# Tuning a nanobody against UPF0102 protein DCY07_01960

The target is UPF0102 protein DCY07_01960 from Alphaproteobacteria: MSKQAPHRTTRQKRGLLSYRRGHIAEFQCRIALWLKGYRIIAARYKTHQGEIDLIATRGNTLAFIEVKARRDQLAAAEAVTEAQKARLARTGNLFLARQRGFSRFTIRFDCMIVLPWRWPIHIENAFSPPTI

The starting nanobody, numbered sequentially along its chain, is: QVQLVESGGSLVQPGGSLRLSCAASGRTSSIDVYGWFRQAPGKEREFVAAILTSGGSTNYADSAKGRFTLSRDNTKNTVYLQMNSLKPDDTAVYYCAALTKSQIQSINGGGGYWGQGTQVTVSS

Structure prediction before any mutation:
């Protein structure tokens, strides 16, 4: 039985809808990545600096991946904002600081766009991280 | 536990056709996607075609579009790859692969289940 507190119930419903949409898009991206030979090593990686939707490897490449669920192709063309790039880069740097074994990997920042009834679009090297 | 067994690979002439089969056994109800991959000598394994078990949505590599058709027989837990207009560049070992829902959702859930492969040779 869900809690009856009005504010918590409304927040819970909003969170559940957002969670389901993100989960569905992430699920589809995992399949698409597997088809391309990637291995998922982290999902929804959260830090105080931000969150990375998916972290995957293939060969000697480690990719930090932003997942964008969009309603149509026009919405899918929206650029990744500078704030999103910075957040992803800072969070990726924390991941690399905490995890050993990736020092010889090529680091890549990708975007995956999920449209209704379509296979995800995978944009490799969607942006370069801000300079140190 | 899932086992995949490919069959139907053979020697064919350019322009010919082949139908590959992949029979799945074990806990097949958990499979969310089947895929066909191929690997030519000295090359990396590449994606050919995939089908989702829910809804039957298919995806094809550019090299396969228009020539290959992936289909599934749910009653026999078998997927088929119909290959038409075969070219020498299609020569490879063809692998069936499957990914379960739990593997899709898992961190480090592995690379899926793979068959042993079946050889397709397109040569005059």
């Amino acid at each position: 039985m869900s809690k009856q507190a009005p504010h918590r119930t409304t927040r819970q419903k909003r969170g559940l809808l957002s969670y389901r949409r993100g989960h569905i898009a992430e699920f589809q991206c995992r399949i698409a990545l597997w088809l391309k030979g990637y291995r998922i090593i982290a999902a929804r990686y959260k830090t105080h600096q931000g969150e990375i939707d998916l972290i995957a490897t293939r060969g000697n490449t480690l990719a930090f991946i932003e997942v964008k669920a969009r309603r149509d192709q026009l919405a899918a063309a929206e650029a990744v904002t500078e704030a999103q790039k910075a957040r992803l880069a800072r969070t990726g740097n924390l991941f690399l600081a905490r995890q050993r074994g990736f020092s010889r990997f090529t680091i890549r920042f990708d975007c995956m766009i999920v449209l209704p009834w379509r296979w995800p679009i995978h944009i490799e090297n969607a942006f370069s991280p801000p300079t140190i | 536990q899932v086992q995949l067994v490919e069959s139907g690979g053979s020697l064919v002439q350019p322009g010919g056709s082949l139908r590959l089969s992949c029979a799945a056994s074990g806990r097949t109800s958990s499979i969310d996607v089947y895929g066909w991959f191929r690997q030519a000598p000295g090359k990396e394994r590449e994606f050919v075609a995939a089908i989702l078990t829910s809804g039957g949505s298919t995806n094809y590599a550019d090299s396969a579009k228009g020539r290959f058709t992936l289909s599934r027989d749910n009653t026999k837990n078998t997927v088929y790859l119909q290959m038409n207009s075969l070219k020498p560049d299609d020569t490879a070992v063809y692998y069936c692969a499957a990914l379960t829902k739990s593997q899709i959702q898992s961190i480090n859930g592995g690379g899926g289940y793979w068959g042993q492969g079946t050889q397709v040779t397109v040569s005059s």

Every structure and binding outcome here comes from prediction, with nothing measured in the lab.

## Around the target's Trp34

Round 1 makes L99A, shortening a leucine in the binder's CDR3 loop that rests against Trp34 on a target helix. The mutation appears to leave predicted affinity lower. Ala99 still touches the tryptophan, and the binder's Ile104 now reaches it too, so the contacts don't explain the loss.

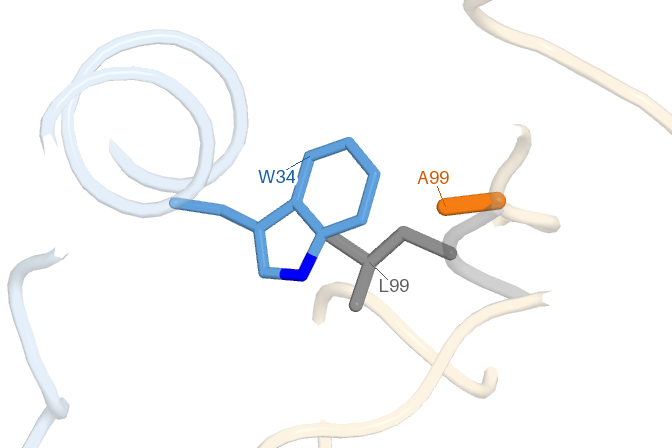
L99A beside the target's Trp34, with the old side chain gray, the new one orange and the target blue. Here and below, any dashes link polar atoms that lie close in one sampled model; the text follows the consensus of the predictions, so the two can differ.

Round 2 tries A97S, at another CDR3 residue touching the target's Trp34. Against the parent (the best design so far, here the original), predicted binding is judged far worse. No reliable pose emerges. One possibility is that a polar hydroxyl is costly to bury beside the indole ring.

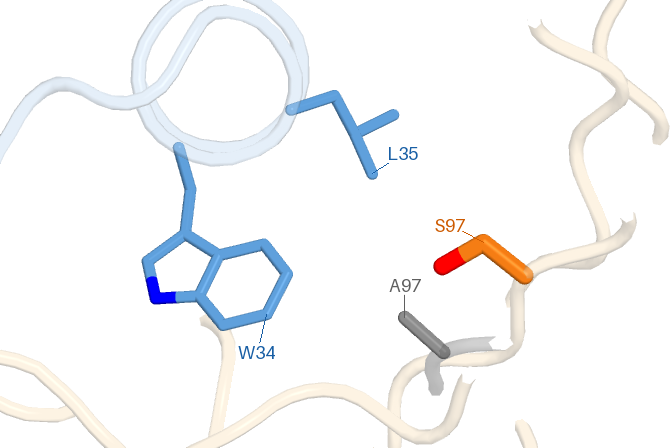
A97S near the target's Trp34 and Leu35.

Round 3 pairs V33A with A97F. Both original residues contact the target's Trp34, and Val33, in CDR1, also meets its Ile31. As a result of the pair, predicted affinity is lost. The nanobody docks differently, with Ala33 grazing the target's Leu35 and Phe97 against its Trp119. Redistributing bulk probably spoils the original fit, though neither mutation can be blamed alone.

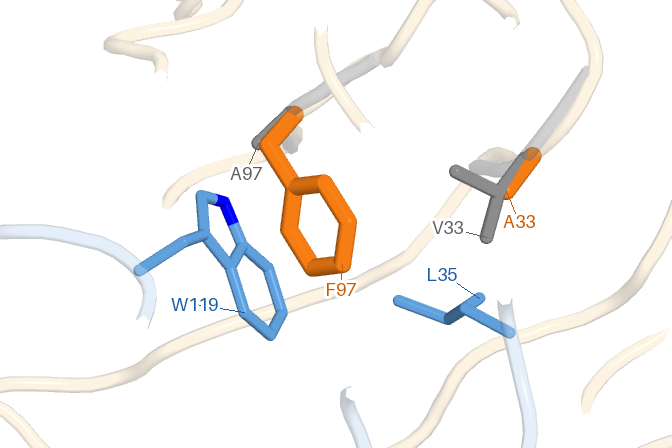
V33A and A97F near the target's Leu35 and Trp119, with the old binder overlaid on the new pose.

## The target's Phe27 and Trp119

Round 4 combines T58W and Q105E. In CDR2, Thr58 makes a backbone hydrogen bond to the target's Trp119, while Gln105 in CDR3 leans on the target's Phe27. This binder underperforms the parent in modelled binding. Glu105 keeps its aromatic contact and adds a backbone hydrogen bond to the target's Arg30, but Trp58 only brushes Trp119. The binder's Val33 and Leu52 also lose the target's Trp34 and Trp119, respectively, which may outweigh the new bond.

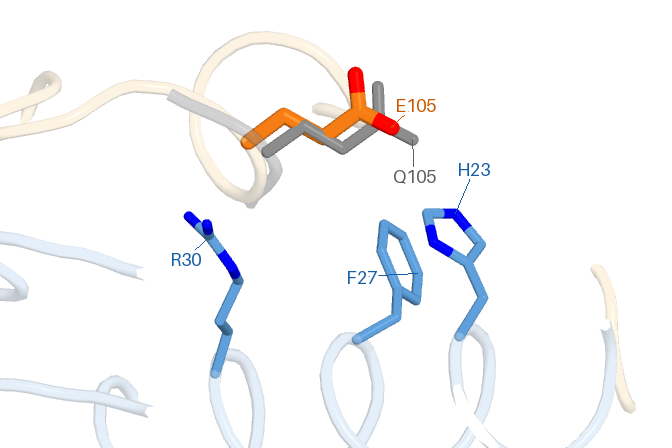
Q105E with the target's His23, Phe27 and Arg30.

Round 5 introduces D32Q in CDR1, where the aspartate hardly reaches the target's Phe27. The variant is predicted to associate more readily than the parent, and becomes the new parent. Gln32 now lies against the ring. A longer, neutral side chain plausibly suits an aromatic surface better than a short carboxylate that prefers water.

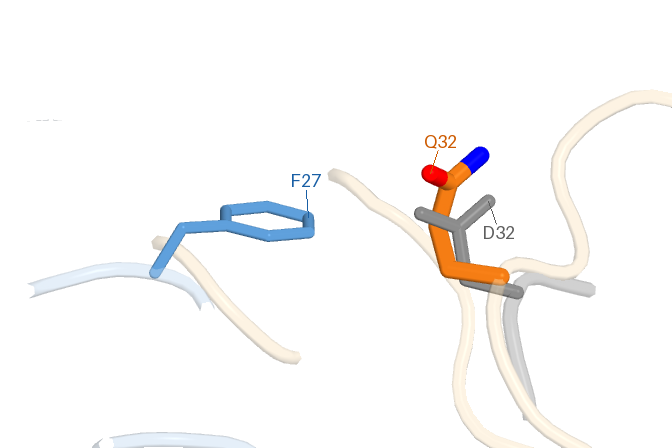
D32Q beside the target's Phe27.

Round 6 makes N59Y and G112L. The binder's Asn59 sits against the target's Trp119, and Gly112 in CDR3 skims the target's Trp34. Owing to these mutations, the modelled complex weakens sharply. There is no trustworthy pose to inspect. Both mutations add bulk, so crowding at either site is a possible cause.

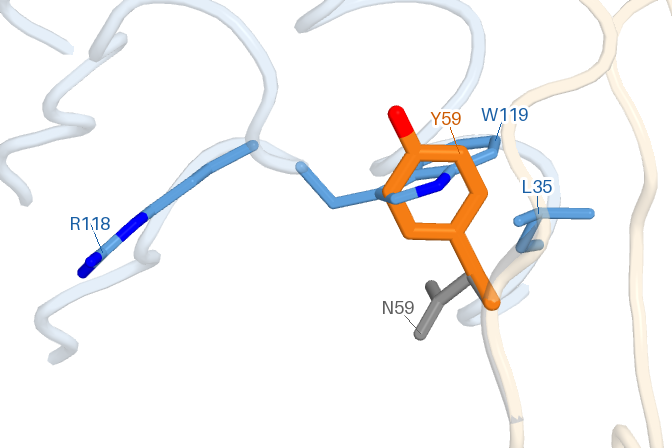
N59Y overlaid on the earlier design's pose, with the target's Leu35, Arg118 and Trp119.

## CDR3 along helix and strand

Round 7 tests L99P, at the binder leucine facing the target's Trp34. Proline seems to leave predicted affinity lower. It still meets the tryptophan, but the binder's Val33 and Ala97 lose their contacts with that residue, and Gly111 loses its backbone hydrogen bond to it. Proline's constrained backbone may distort the surrounding loop.

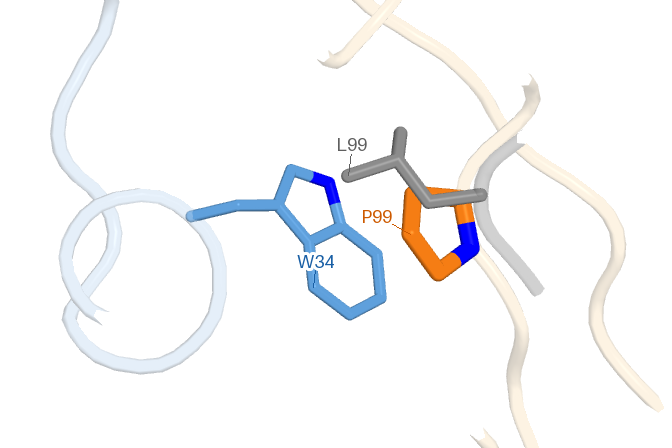
L99P beside the target's Trp34.

Round 8 makes I107V, trimming a CDR3 side chain that covers Ile41 and Ala42 on a target strand. Compared with the parent, predicted binding is judged about equivalent, and the mutation is not kept. Valine preserves both contacts, and the binder's Ser106 gains a backbone hydrogen bond to the target's Arg30. Isoleucine's extra carbon looks dispensable.

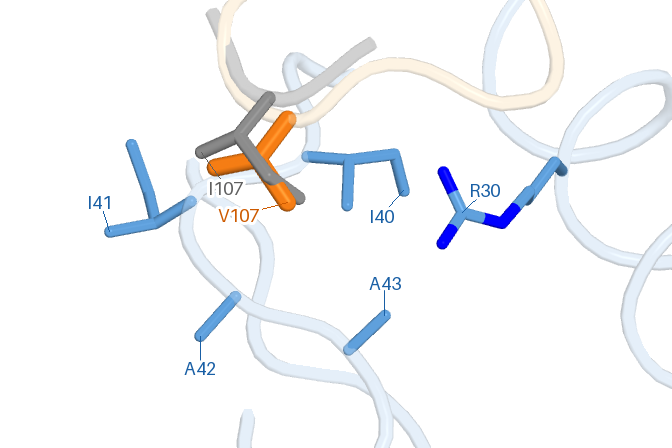
I107V with the target's Arg30, Ile40, Ile41, Ala42 and Ala43.

Round 9 brings I104L and N108L. The binder's Ile104 nestles among the target's Phe27, Arg30 and Ile31, while Asn108 bonds backbone to backbone with the target's Ile40. With both changes, computed affinity drops. Leu104 retains a backbone hydrogen bond to Arg30 but loses Phe27, as does the binder's Lys101. Leu108 gives up the strand hydrogen bond. Either the altered branching or the lost backbone pairing could be responsible.

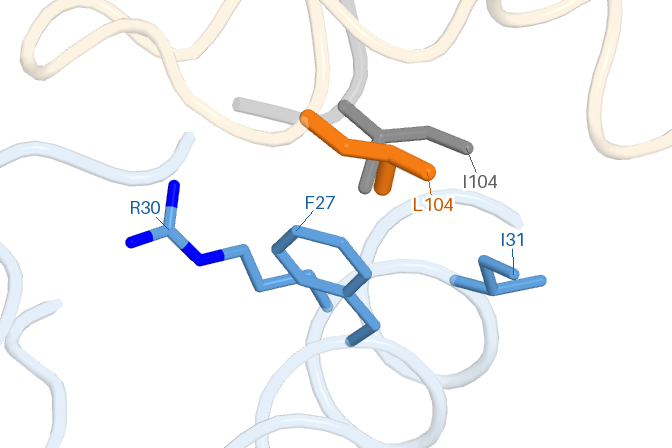
I104L with the target's Phe27, Arg30 and Ile31.

## Beside the target's Arg118 and Arg30

Round 10 tries S57D, replacing a CDR2 serine that hydrogen-bonds to the target's Trp119. The binder carrying it falls short of the parent in predicted binding. Yet Asp57 forms a salt bridge with the target's Arg118, and both touches and hydrogen-bonds to Trp119. These contacts don't explain the result, although stripping water from a charge may cost more than they repay.

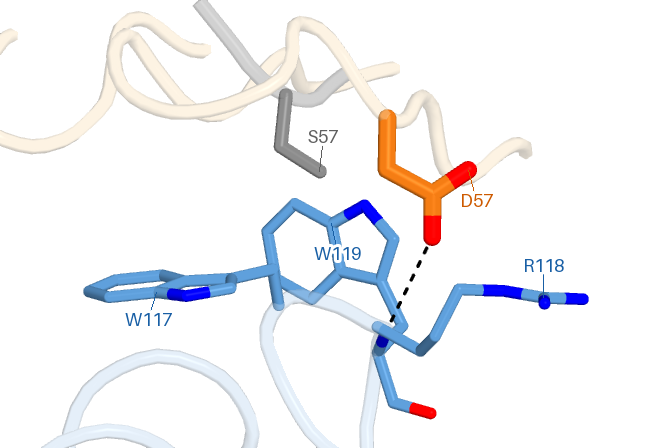
S57D with the target's Trp117, Arg118 and Trp119.

Round 11 makes S106A, at a CDR3 serine only lightly touching the target's Arg30. The variant is expected to associate about as readily as the parent, which stays in place. Ala106 is just as peripheral, though the binder's Gln105 gains a backbone hydrogen bond to that arginine. The hydroxyl apparently contributes little.

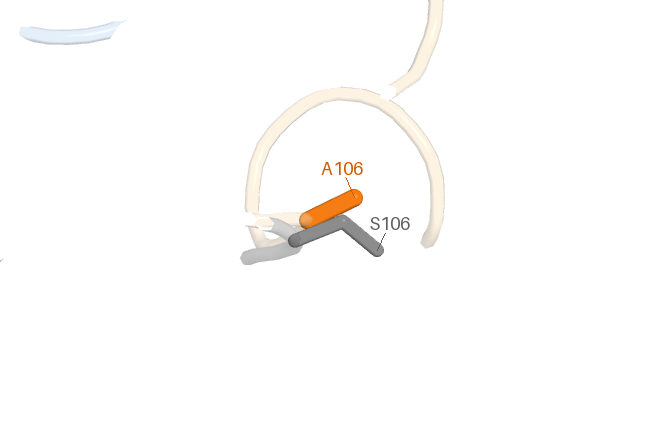
S106A, with no target residue close enough to draw.

Round 12 couples L99I, at the contact with the target's Trp34, with S106F, on the fringe of its Arg30. Owing to the pair, the predicted complex weakens greatly. Ile99 still meets the tryptophan and Phe106 scarcely reaches the arginine, so the contacts offer no explanation.

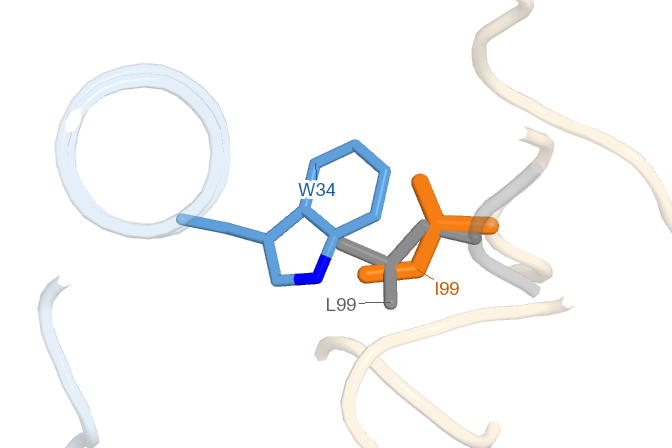
L99I beside the target's Trp34.

Round 13 joins N59F, at a contact with the target's Trp119, to S106E, again near its Arg30. It would seem that these leave predicted affinity far lower. Phe59 stays against Trp119, but the binder's Ser57 and Thr58 lose their hydrogen bonds to it, and Glu106 only grazes the target's Arg30 and Ile40. An aromatic at binder position 59 may disturb CDR2, which would also fit round 6, but neither round isolates it.

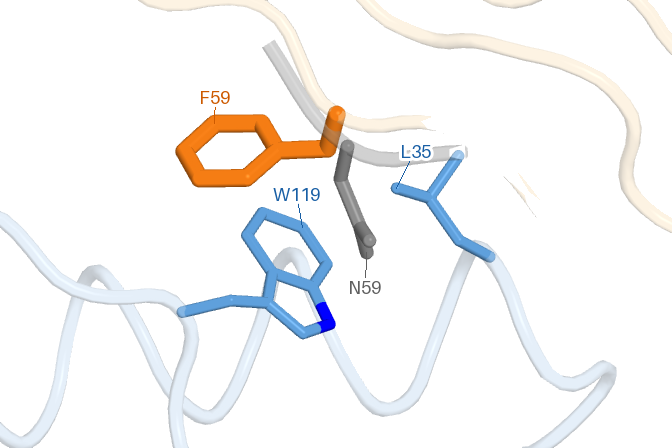
N59F with the target's Leu35 and Trp119.

## The target's tryptophans, from helix to loop

Round 14 applies L99A to the parent carrying Gln32, shortening the leucine against the target's Trp34. Set against that parent, predicted binding is judged better, and the mutation is carried forward. Ala99 keeps the tryptophan contact, which the binder's Ile104 gains and Ala97 loses. The binder's Gln105 adds a backbone hydrogen bond to the target's Arg30.

The same mutation lost in round 1, and the two backgrounds differ only by D32Q. Perhaps the smaller residue lets CDR3 settle in a way that pays only when Gln32 is present.

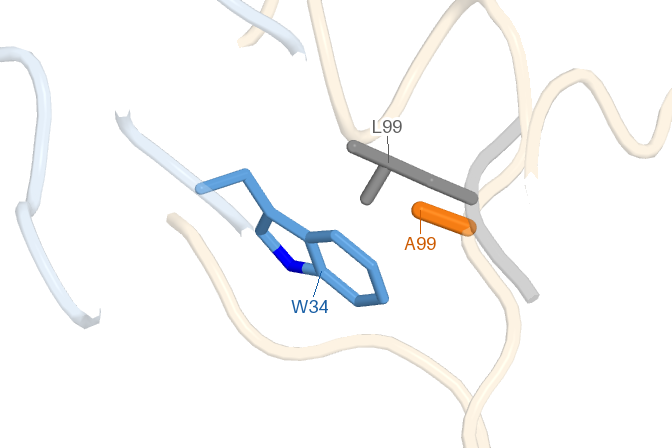
L99A next to the target's Trp34.

Round 15 tests T58W alone, at a binder threonine that now hardly contacts the target's Trp119. This binder roughly matches the parent in modelled binding and is not kept. Trp58 spreads across the target's Gln28, Ile31, Leu35, Arg118, Trp119 and Pro120, and hydrogen-bonds to the Arg118 backbone. Why so much contact brings no gain is unclear.

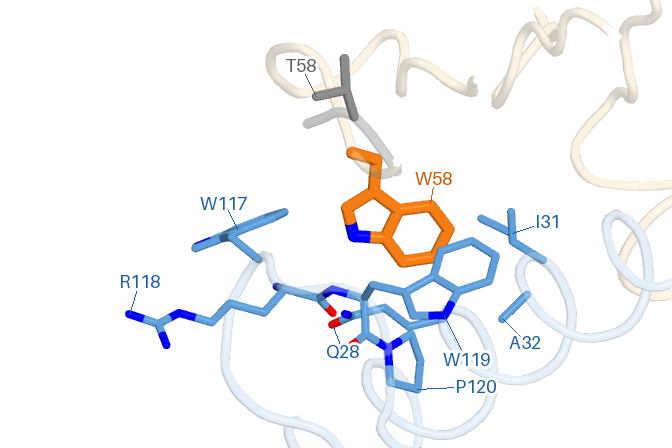
T58W with the target's Gln28, Ile31, Ala32 and Trp117 through Pro120.

Round 16 combines L52I and S57I in CDR2. Leu52 bridges the target's Ile31 and Trp119, while Ser57 now only skims the latter. The binder carrying both outperforms the parent in predicted binding, so both are kept. Ile52 holds the same partners, and Ile57 lies along the target's Trp117, Arg118 and Trp119. Nonpolar coverage of this loop is a plausible reason, though the two contributions cannot be separated.

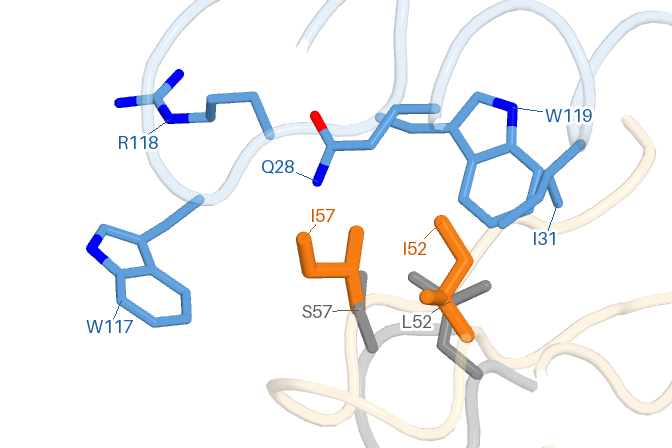
L52I and S57I with the target's Gln28, Ile31 and Trp117 through Trp119.

## The interface as a whole

The best design carries D32Q, L52I, S57I and L99A. It has a confidently modelled interface and is predicted to bind far better than the starting nanobody.

Its sequence is: QVQLVESGGSLVQPGGSLRLSCAASGRTSSIQVYGWFRQAPGKEREFVAAIITSGGITNYADSAKGRFTLSRDNTKNTVYLQMNSLKPDDTAVYYCAAATKSQIQSINGGGGYWGQGTQVTVSS

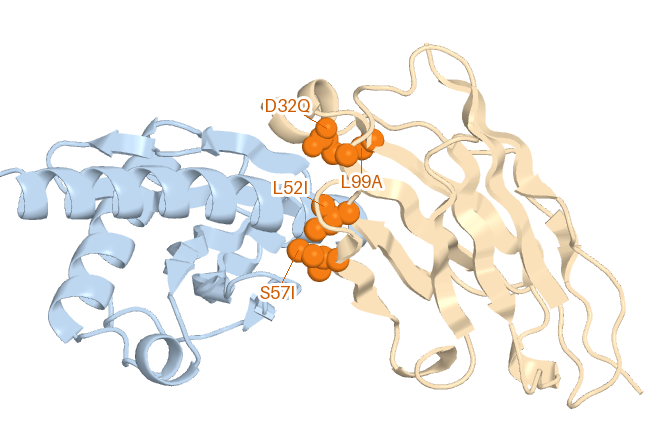
The final complex, with the target pale blue, the binder pale orange and the changed side chains as orange spheres.

The predictions favor a mostly nonpolar grip on the target's helix from Phe27 to Leu35. The binder's Val33 and Ile104 cover much of it, with Phe37, Phe47 and Ala50 around the target's Leu35. The target's Phe27 suits a neutral glutamine at binder position 32, alongside Lys101 and Gln105. Near the target's Trp34, alanine is favored at binder position 97, and also at 99 once Gln32 is present.

For the target's loop around Trp119, the predictions favor isoleucines together at binder positions 52 and 57, with Asn59 retained. Along the target's strand, they accept isoleucine or valine at binder position 107 and suggest preserving the backbone pairing of the binder's Asn108.

They disfavor serine at binder position 97, proline at 99 and aspartate at 57. Aromatics at 59 and larger residues at 106 are also suspect, though tested only alongside other mutations. Extra contacts alone are an unreliable guide to predicted affinity, and a rejected mutation can deserve another try when the parent changes.